Mutating a minibinder against a phage tail fiber protein

The target is a phage tail fiber protein from Amycolatopsis.

Target sequence: MPSGLKTAEAARLINASIRGTAYVAPTGASKVELTTTAPSATANGTPVSGGSYADQTYPTSGDTATGSISNNSAISFGPMPAATVVGANLKDSGGTPRYSWWGTLGTSITTLAGDLVTFAPGALTFSLNNTP

Starting binder sequence: GDDDDDDDDDDPISIRMIIELTSKDGTKFTITNEHRINRYGREIERVYMDPEQKAAYEARLAQ

A model of the two together, with the target as the first chain:
Amino acid sequence: MPSGLKTAEAARLINASIRGTAYVAPTGASKVELTTTAPSATANGTPVSGGSYADQTYPTSGDTATGSISNNSAISFGPMPAATVVGANLKDSGGTPRYSWWGTLGTSITTLAGDLVTFAPGALTFSLNNTP
Amino acid sequence: GDDDDDDDDDDPISIRMIIELTSKDGTKFTITNEHRINRYGREIERVYMDPEQKAAYEARLAQ
């Protein structure tokens, strides 16, 4: 698997699209959070901590016209601590962040202290089914 | 010609991650992580690293 929407985000989308409940926009920029234990639809796992790790903004230049969006510029984490990264979450910038997406890596990535972890432009893509 | 691609174009919800790891000395390792479920319910996972990069990456971790 495993990647997808957090359960709460799936609920927000279904309630908006079918029941007409207003979708409340995320607060501020979306951020990417790397994890050392696996996230799921209902759990976030353990965020990377230490080194100069900080969650990074997911950069975009505007609305997508499709069911797919990619980062429009590089996303770089680090310098990293020594860590084994197994997954990531997407969340907002709220004081208590609202999580929306999660994913696990097919193979973990082990960093040594001082490494950088980078998504080049276009390298982190989120899609809702947009294929006929 | 025949294409070895399976029927991956039906993924309903997916994240694709192509990750570049850069060591302190500037050496880079590119790891493609993609996981999805095709229209037949079959999991398809693509994890790729160039074999020379993979050997160097693994050697560096074994120190």

All structures and binding outcomes here are computed predictions, untested by experiment.

The first candidate carries P12V and E45T. Binder P12 rests on target N129 and shares a backbone hydrogen bond with it, while E45 grazes target G106. The pair is expected to make a stronger binder and becomes the running best. V12 keeps the backbone bond, T45 meets target M1, and the side chains of binder R16 and E20 now engage target T125 and T118, respectively. The binder's first strand may be better seated, though either mutation could be responsible.

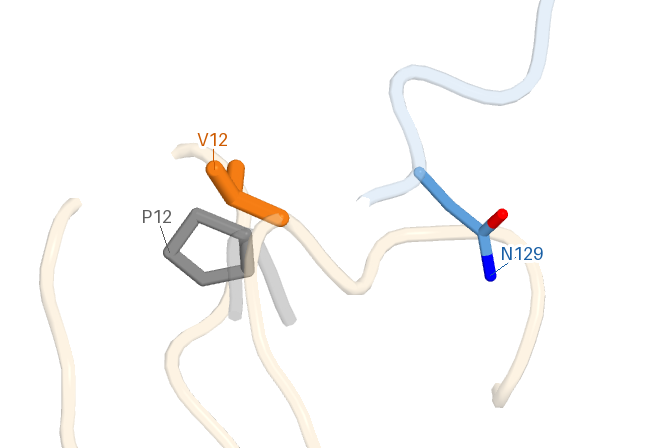
P12V beside target N129, with the old side chain gray, the new one orange and target residues blue. Each close-up shows one of several predicted models, with close polar atoms joined by dashes; the text counts only contacts that most of the models share.

Next come I13V and Y57P. Binder I13 lies against target W101 and L128, and Y57, in the helix, hydrogen bonds to the backbone of target T110. A much weaker binder is predicted, and both mutations are dropped. The complex cannot be modeled reliably, but proline may disrupt the helix, and valine may underfill a hydrophobic site.

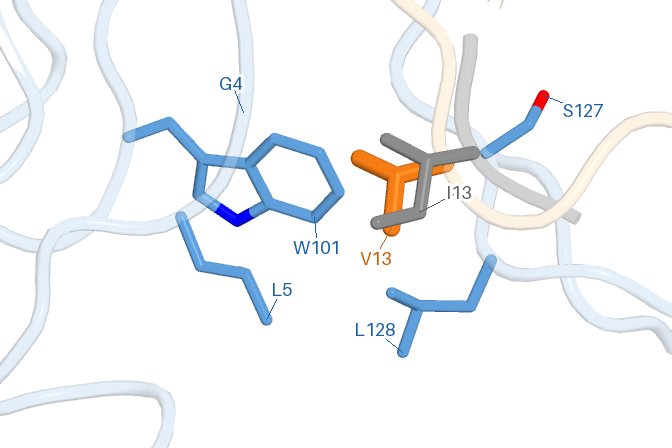
I13V with target G4, L5, W101, S127 and L128.

D11L changes a binder loop residue that only brushes target N129 and N130. This candidate is expected to be a weaker binder than the running best. Leucine is just as peripheral, while binder E20 slips off target T118. The local contacts offer no clear explanation.

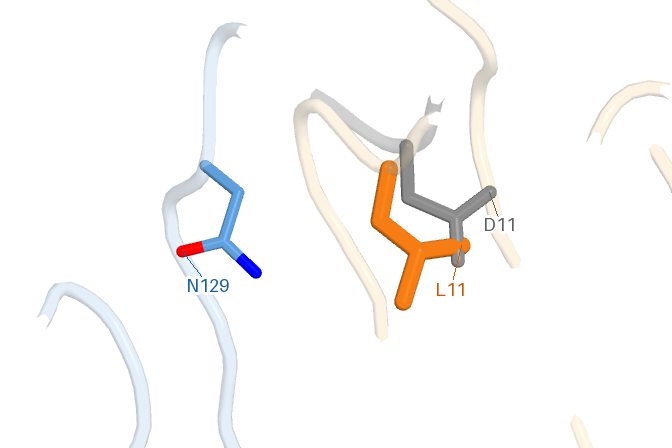
D11L near target N129.

E20F replaces a first-strand glutamate that pairs with the backbone of target T118 and leans on that residue. The prediction is a far weaker binder, so E20 stays. No dependable binding arrangement emerges; perhaps a rigid aromatic ring fits poorly where a flexible, polar side chain lay.

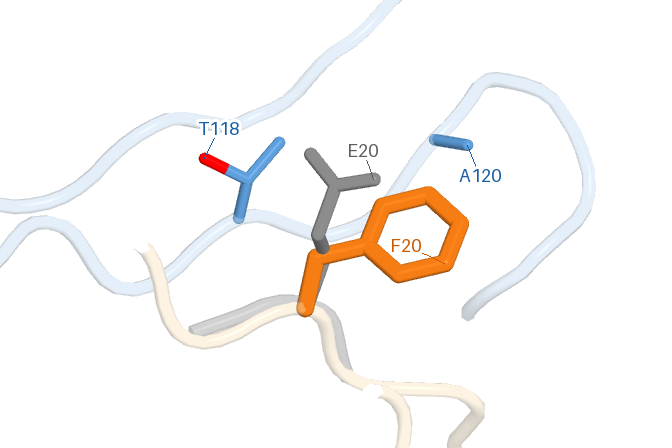
E20F with target T118 and A120.

N33F and Y57F both exchange polar groups for nonpolar ones. Binder N33 touches target L105 and hydrogen bonds to the backbone of G106 and T107, much as binder Y57 does with target T110. Together they are expected to give a weaker binder and are set aside. F33 contacts target M1, T104 and L105, and F57 rests on target T110. The added packing apparently fails to repay the lost hydrogen bonds.

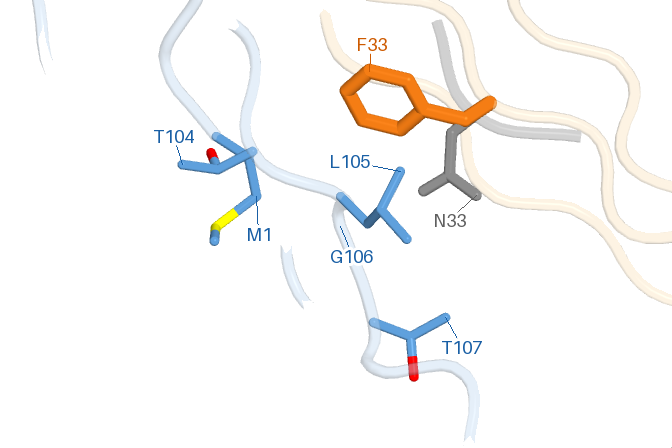
N33F among target M1, T104, L105, G106 and T107.

Another candidate combines N33D, at that same hydrogen-bonding position, with I37E, where isoleucine skims target S3. Predicted binding is weaker, leaving the running best in place. D33 holds on to target L105 and G106 but loses the T107 bond, and E37 finds no lasting partner. The side chain of binder R16 also leaves target T125. Aspartate lacks asparagine's hydrogen-bond donor, which may contribute.

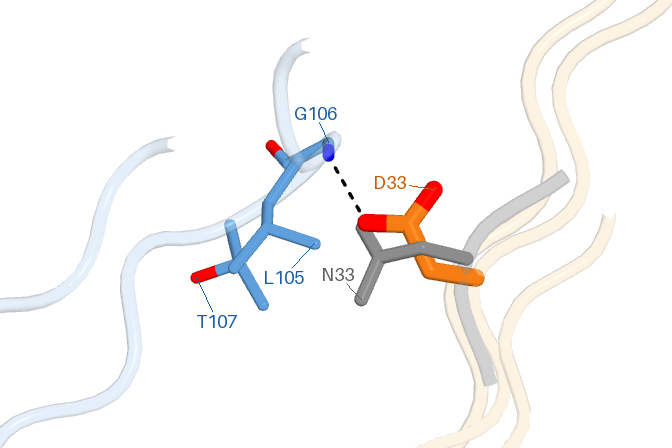
N33D beside target L105, G106 and T107.

E20A trims the binder side chain that lies on target T118. The result is expected to be a weaker binder and is not kept. The backbone bond survives, but the packing disappears, as does that of binder R16 on target T125. With both alanine and phenylalanine faring worse, glutamate's combination of reach and polarity seems to suit this spot.

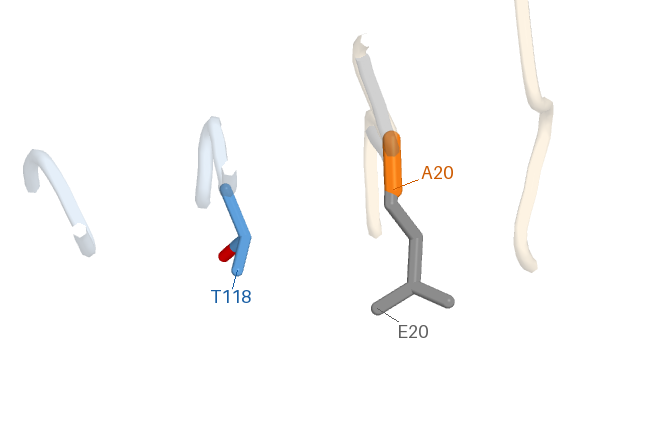
E20A next to target T118.

L21Q and L61Y alter binder leucines that touch target D115 and T110, respectively. Binding is expected to be about unchanged, and the running best stands. Q21 hydrogen bonds to target D115 and the T110 backbone, while Y61 bonds to D115 and covers target T110 and L112. However, binder R60 loses its L112 contact and its salt bridge to D115, and binder E20 no longer rests on target T118. The gains and losses plausibly cancel.

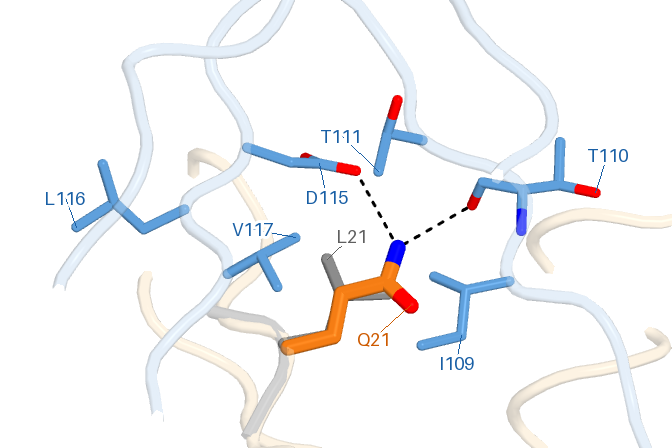
L21Q with target I109, T110, T111, D115, L116 and V117.

E43D and R60A follow. Binder E43 has no consistent target contact, whereas R60 lies on target L112 and pairs its charge with D115. This candidate is predicted to be a much weaker binder and is discarded. Its placement is too uncertain to read contacts from. Removing the salt bridge is a likely cause, although an effect of E43D on the fold cannot be excluded.

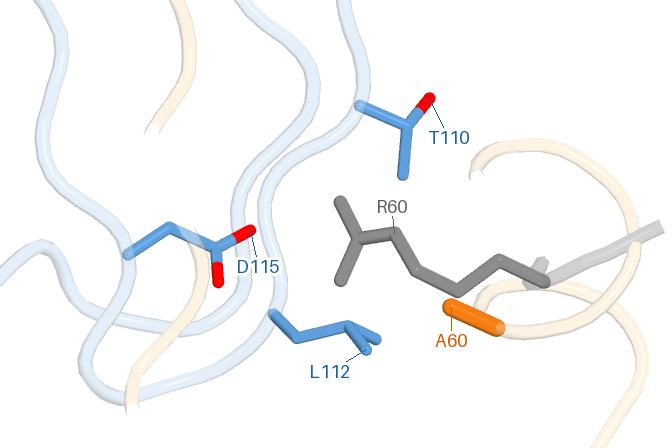
R60A near target T110, L112 and D115.

D9R reverses a charge in the binder's acidic opening loop, where D9 scarcely reaches target T131. Expected binding is essentially the same, and the mutation is not adopted. R9 makes no persistent contact, suggesting that charge here matters little.

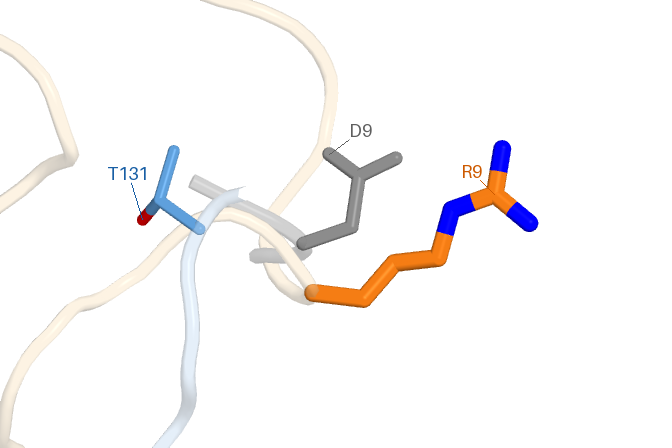
D9R near target T131.

S14N and R16H sit on the first strand. Binder S14 pairs with the backbone of target S127, and R16 engages target T125 through both backbone and side chain. A far weaker binder is expected, so neither is retained. The backbone bonds persist, but H16 loses arginine's packing and side-chain hydrogen bond. Other contacts with target L128, T118 and T107 also fade, so the pair may unsettle the wider interface.

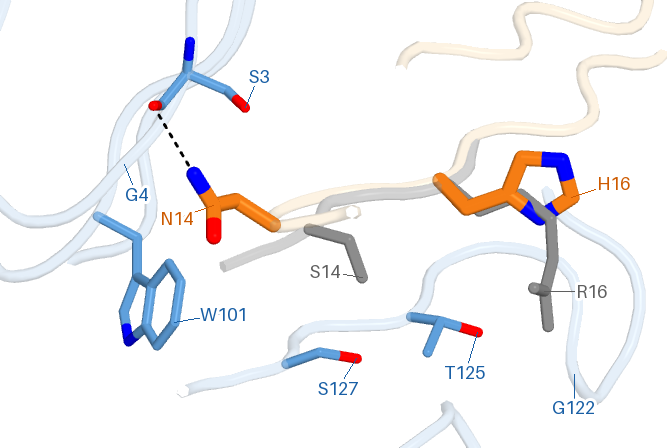
S14N and R16H with target S3, G4, W101, G122, T125 and S127.

I13L reshapes the binder side chain lying against target W101 and L128. It is expected to yield a stronger binder and joins P12V and E45T in the running best. L13 keeps those neighbors and also reaches target G4. Leucine is equally large but branches farther from the backbone, which probably fits this hydrophobic patch better.

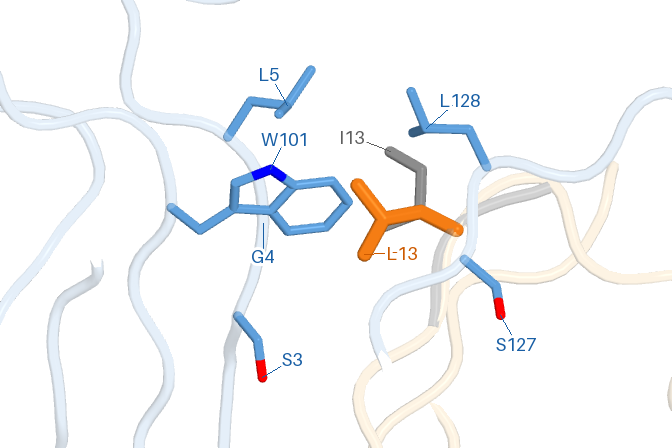
I13L among target S3, G4, L5, W101, S127 and L128.

R16K and R60N replace the binder arginines that contact target T125 and target L112 and D115, respectively. The candidate comes out as a weaker binder in prediction, and both arginines stay. K16 retains only the backbone bond, N60 just grazes L112 without a salt bridge, and binder H35 loses a bond to the target M1 backbone. Arginine's reach may matter at either site.

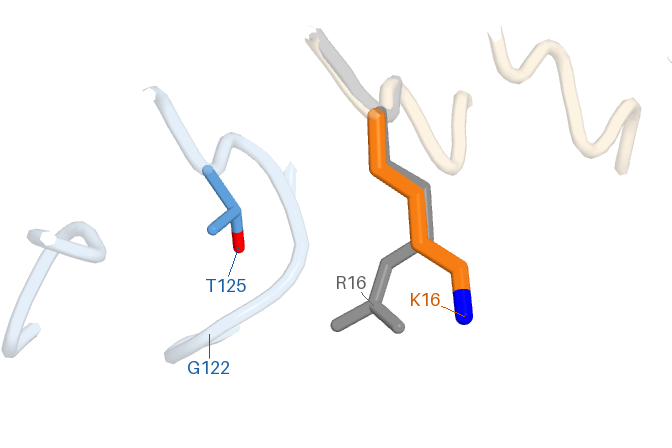
R16K beside target G122 and T125.

V12W is then paired with N33F. Binder V12 bonds to the backbone of target N129, and N33 to that of target G106 and T107. Weaker binding is predicted, and the pair is left behind. W12 adds no contact, while F33 spreads over target T104, L105 and G106 without hydrogen bonding. Binder M17 and E20 lose their packing against target G103 and T118. This again suggests a preference for asparagine, though N33 has not been mutated alone.

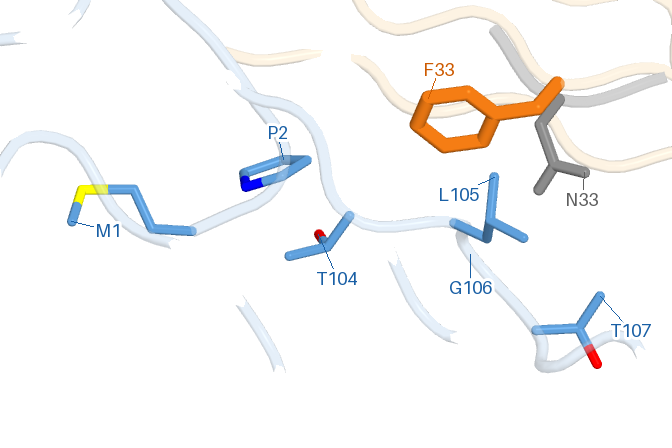
N33F with target M1, P2, T104, L105, G106 and T107.

D8Y and R16H change a loop residue with no regular target partner and the arginine lying on target T125. This is expected to be a weaker binder than the running best. Y8 stays unengaged and H16 keeps just the backbone bond, although binder D10 now touches target T131. Lost packing at T125 is a plausible cause, shared by every R16 replacement.

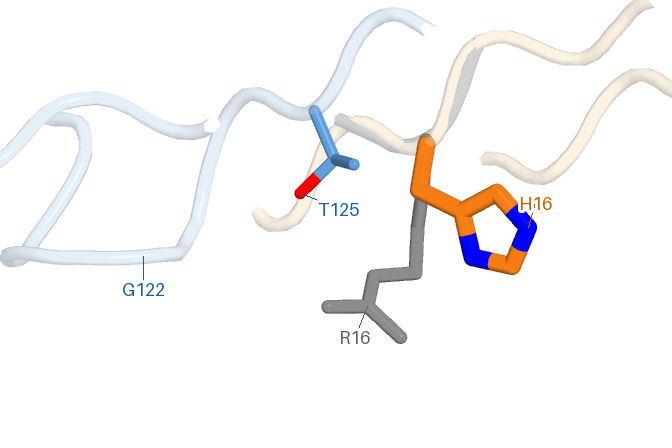
R16H beside target G122 and T125.

S23A and M49F involve a first-strand serine in faint contact with target D115 and a loop methionine with no stable target contact. A stronger binder is expected, and both enter the running best. A23 remains marginal and F49 stays off the interface, but binder L21 now reaches target T111. The contacts explain little, so the benefit may arise within the binder's own fold.

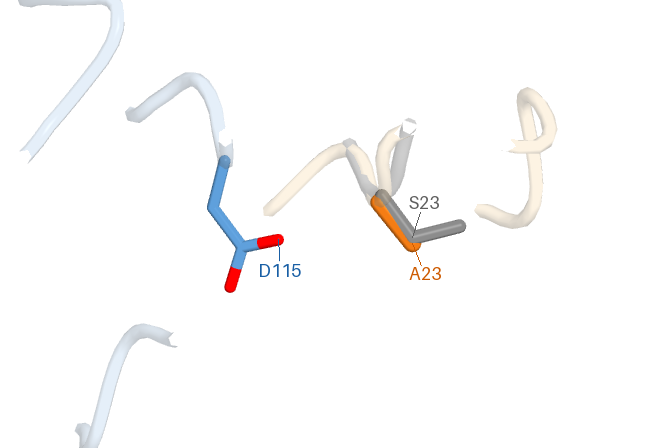
S23A near target D115.

The best design overall carries P12V, I13L, S23A, E45T and M49F. Its interface is modeled with confidence, and it is expected to be a much stronger binder than the starting design.

Final binder sequence: GDDDDDDDDDDVLSIRMIIELTAKDGTKFTITNEHRINRYGREITRVYFDPEQKAAYEARLAQ

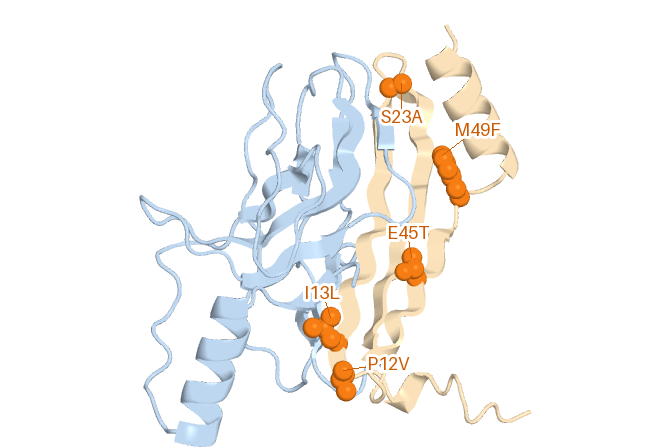
The final complex, with the target pale blue, the binder pale orange and side chains that differ from the start as orange spheres.

For this target, the predictions favor a binder strand whose positions 12, 14, 16, 18, 20 and 22 pair with the target backbone between N129 and L116. The intervening binder residues, L13, I15, M17, I19 and L21, supply hydrophobic side chains for a surface that includes target W101, L105, I109, F119, F126 and L128. On the strand's other face, long polar side chains are preferred: arginine at 16 over target T125 and glutamate at 20 over target T118.

Around that strand, the predictions favor hydrogen bonds from binder N33 and Y57 to the target backbone, and a salt bridge from binder R60 to target D115. These preferences, like that for R16, rest on paired mutations. The predictions argue against alanine or phenylalanine at 20, shorter replacements for either arginine, proline at helix position 57, and trading hydrogen bonds for aromatic bulk. New polar contacts appear to offer little when they displace existing ones.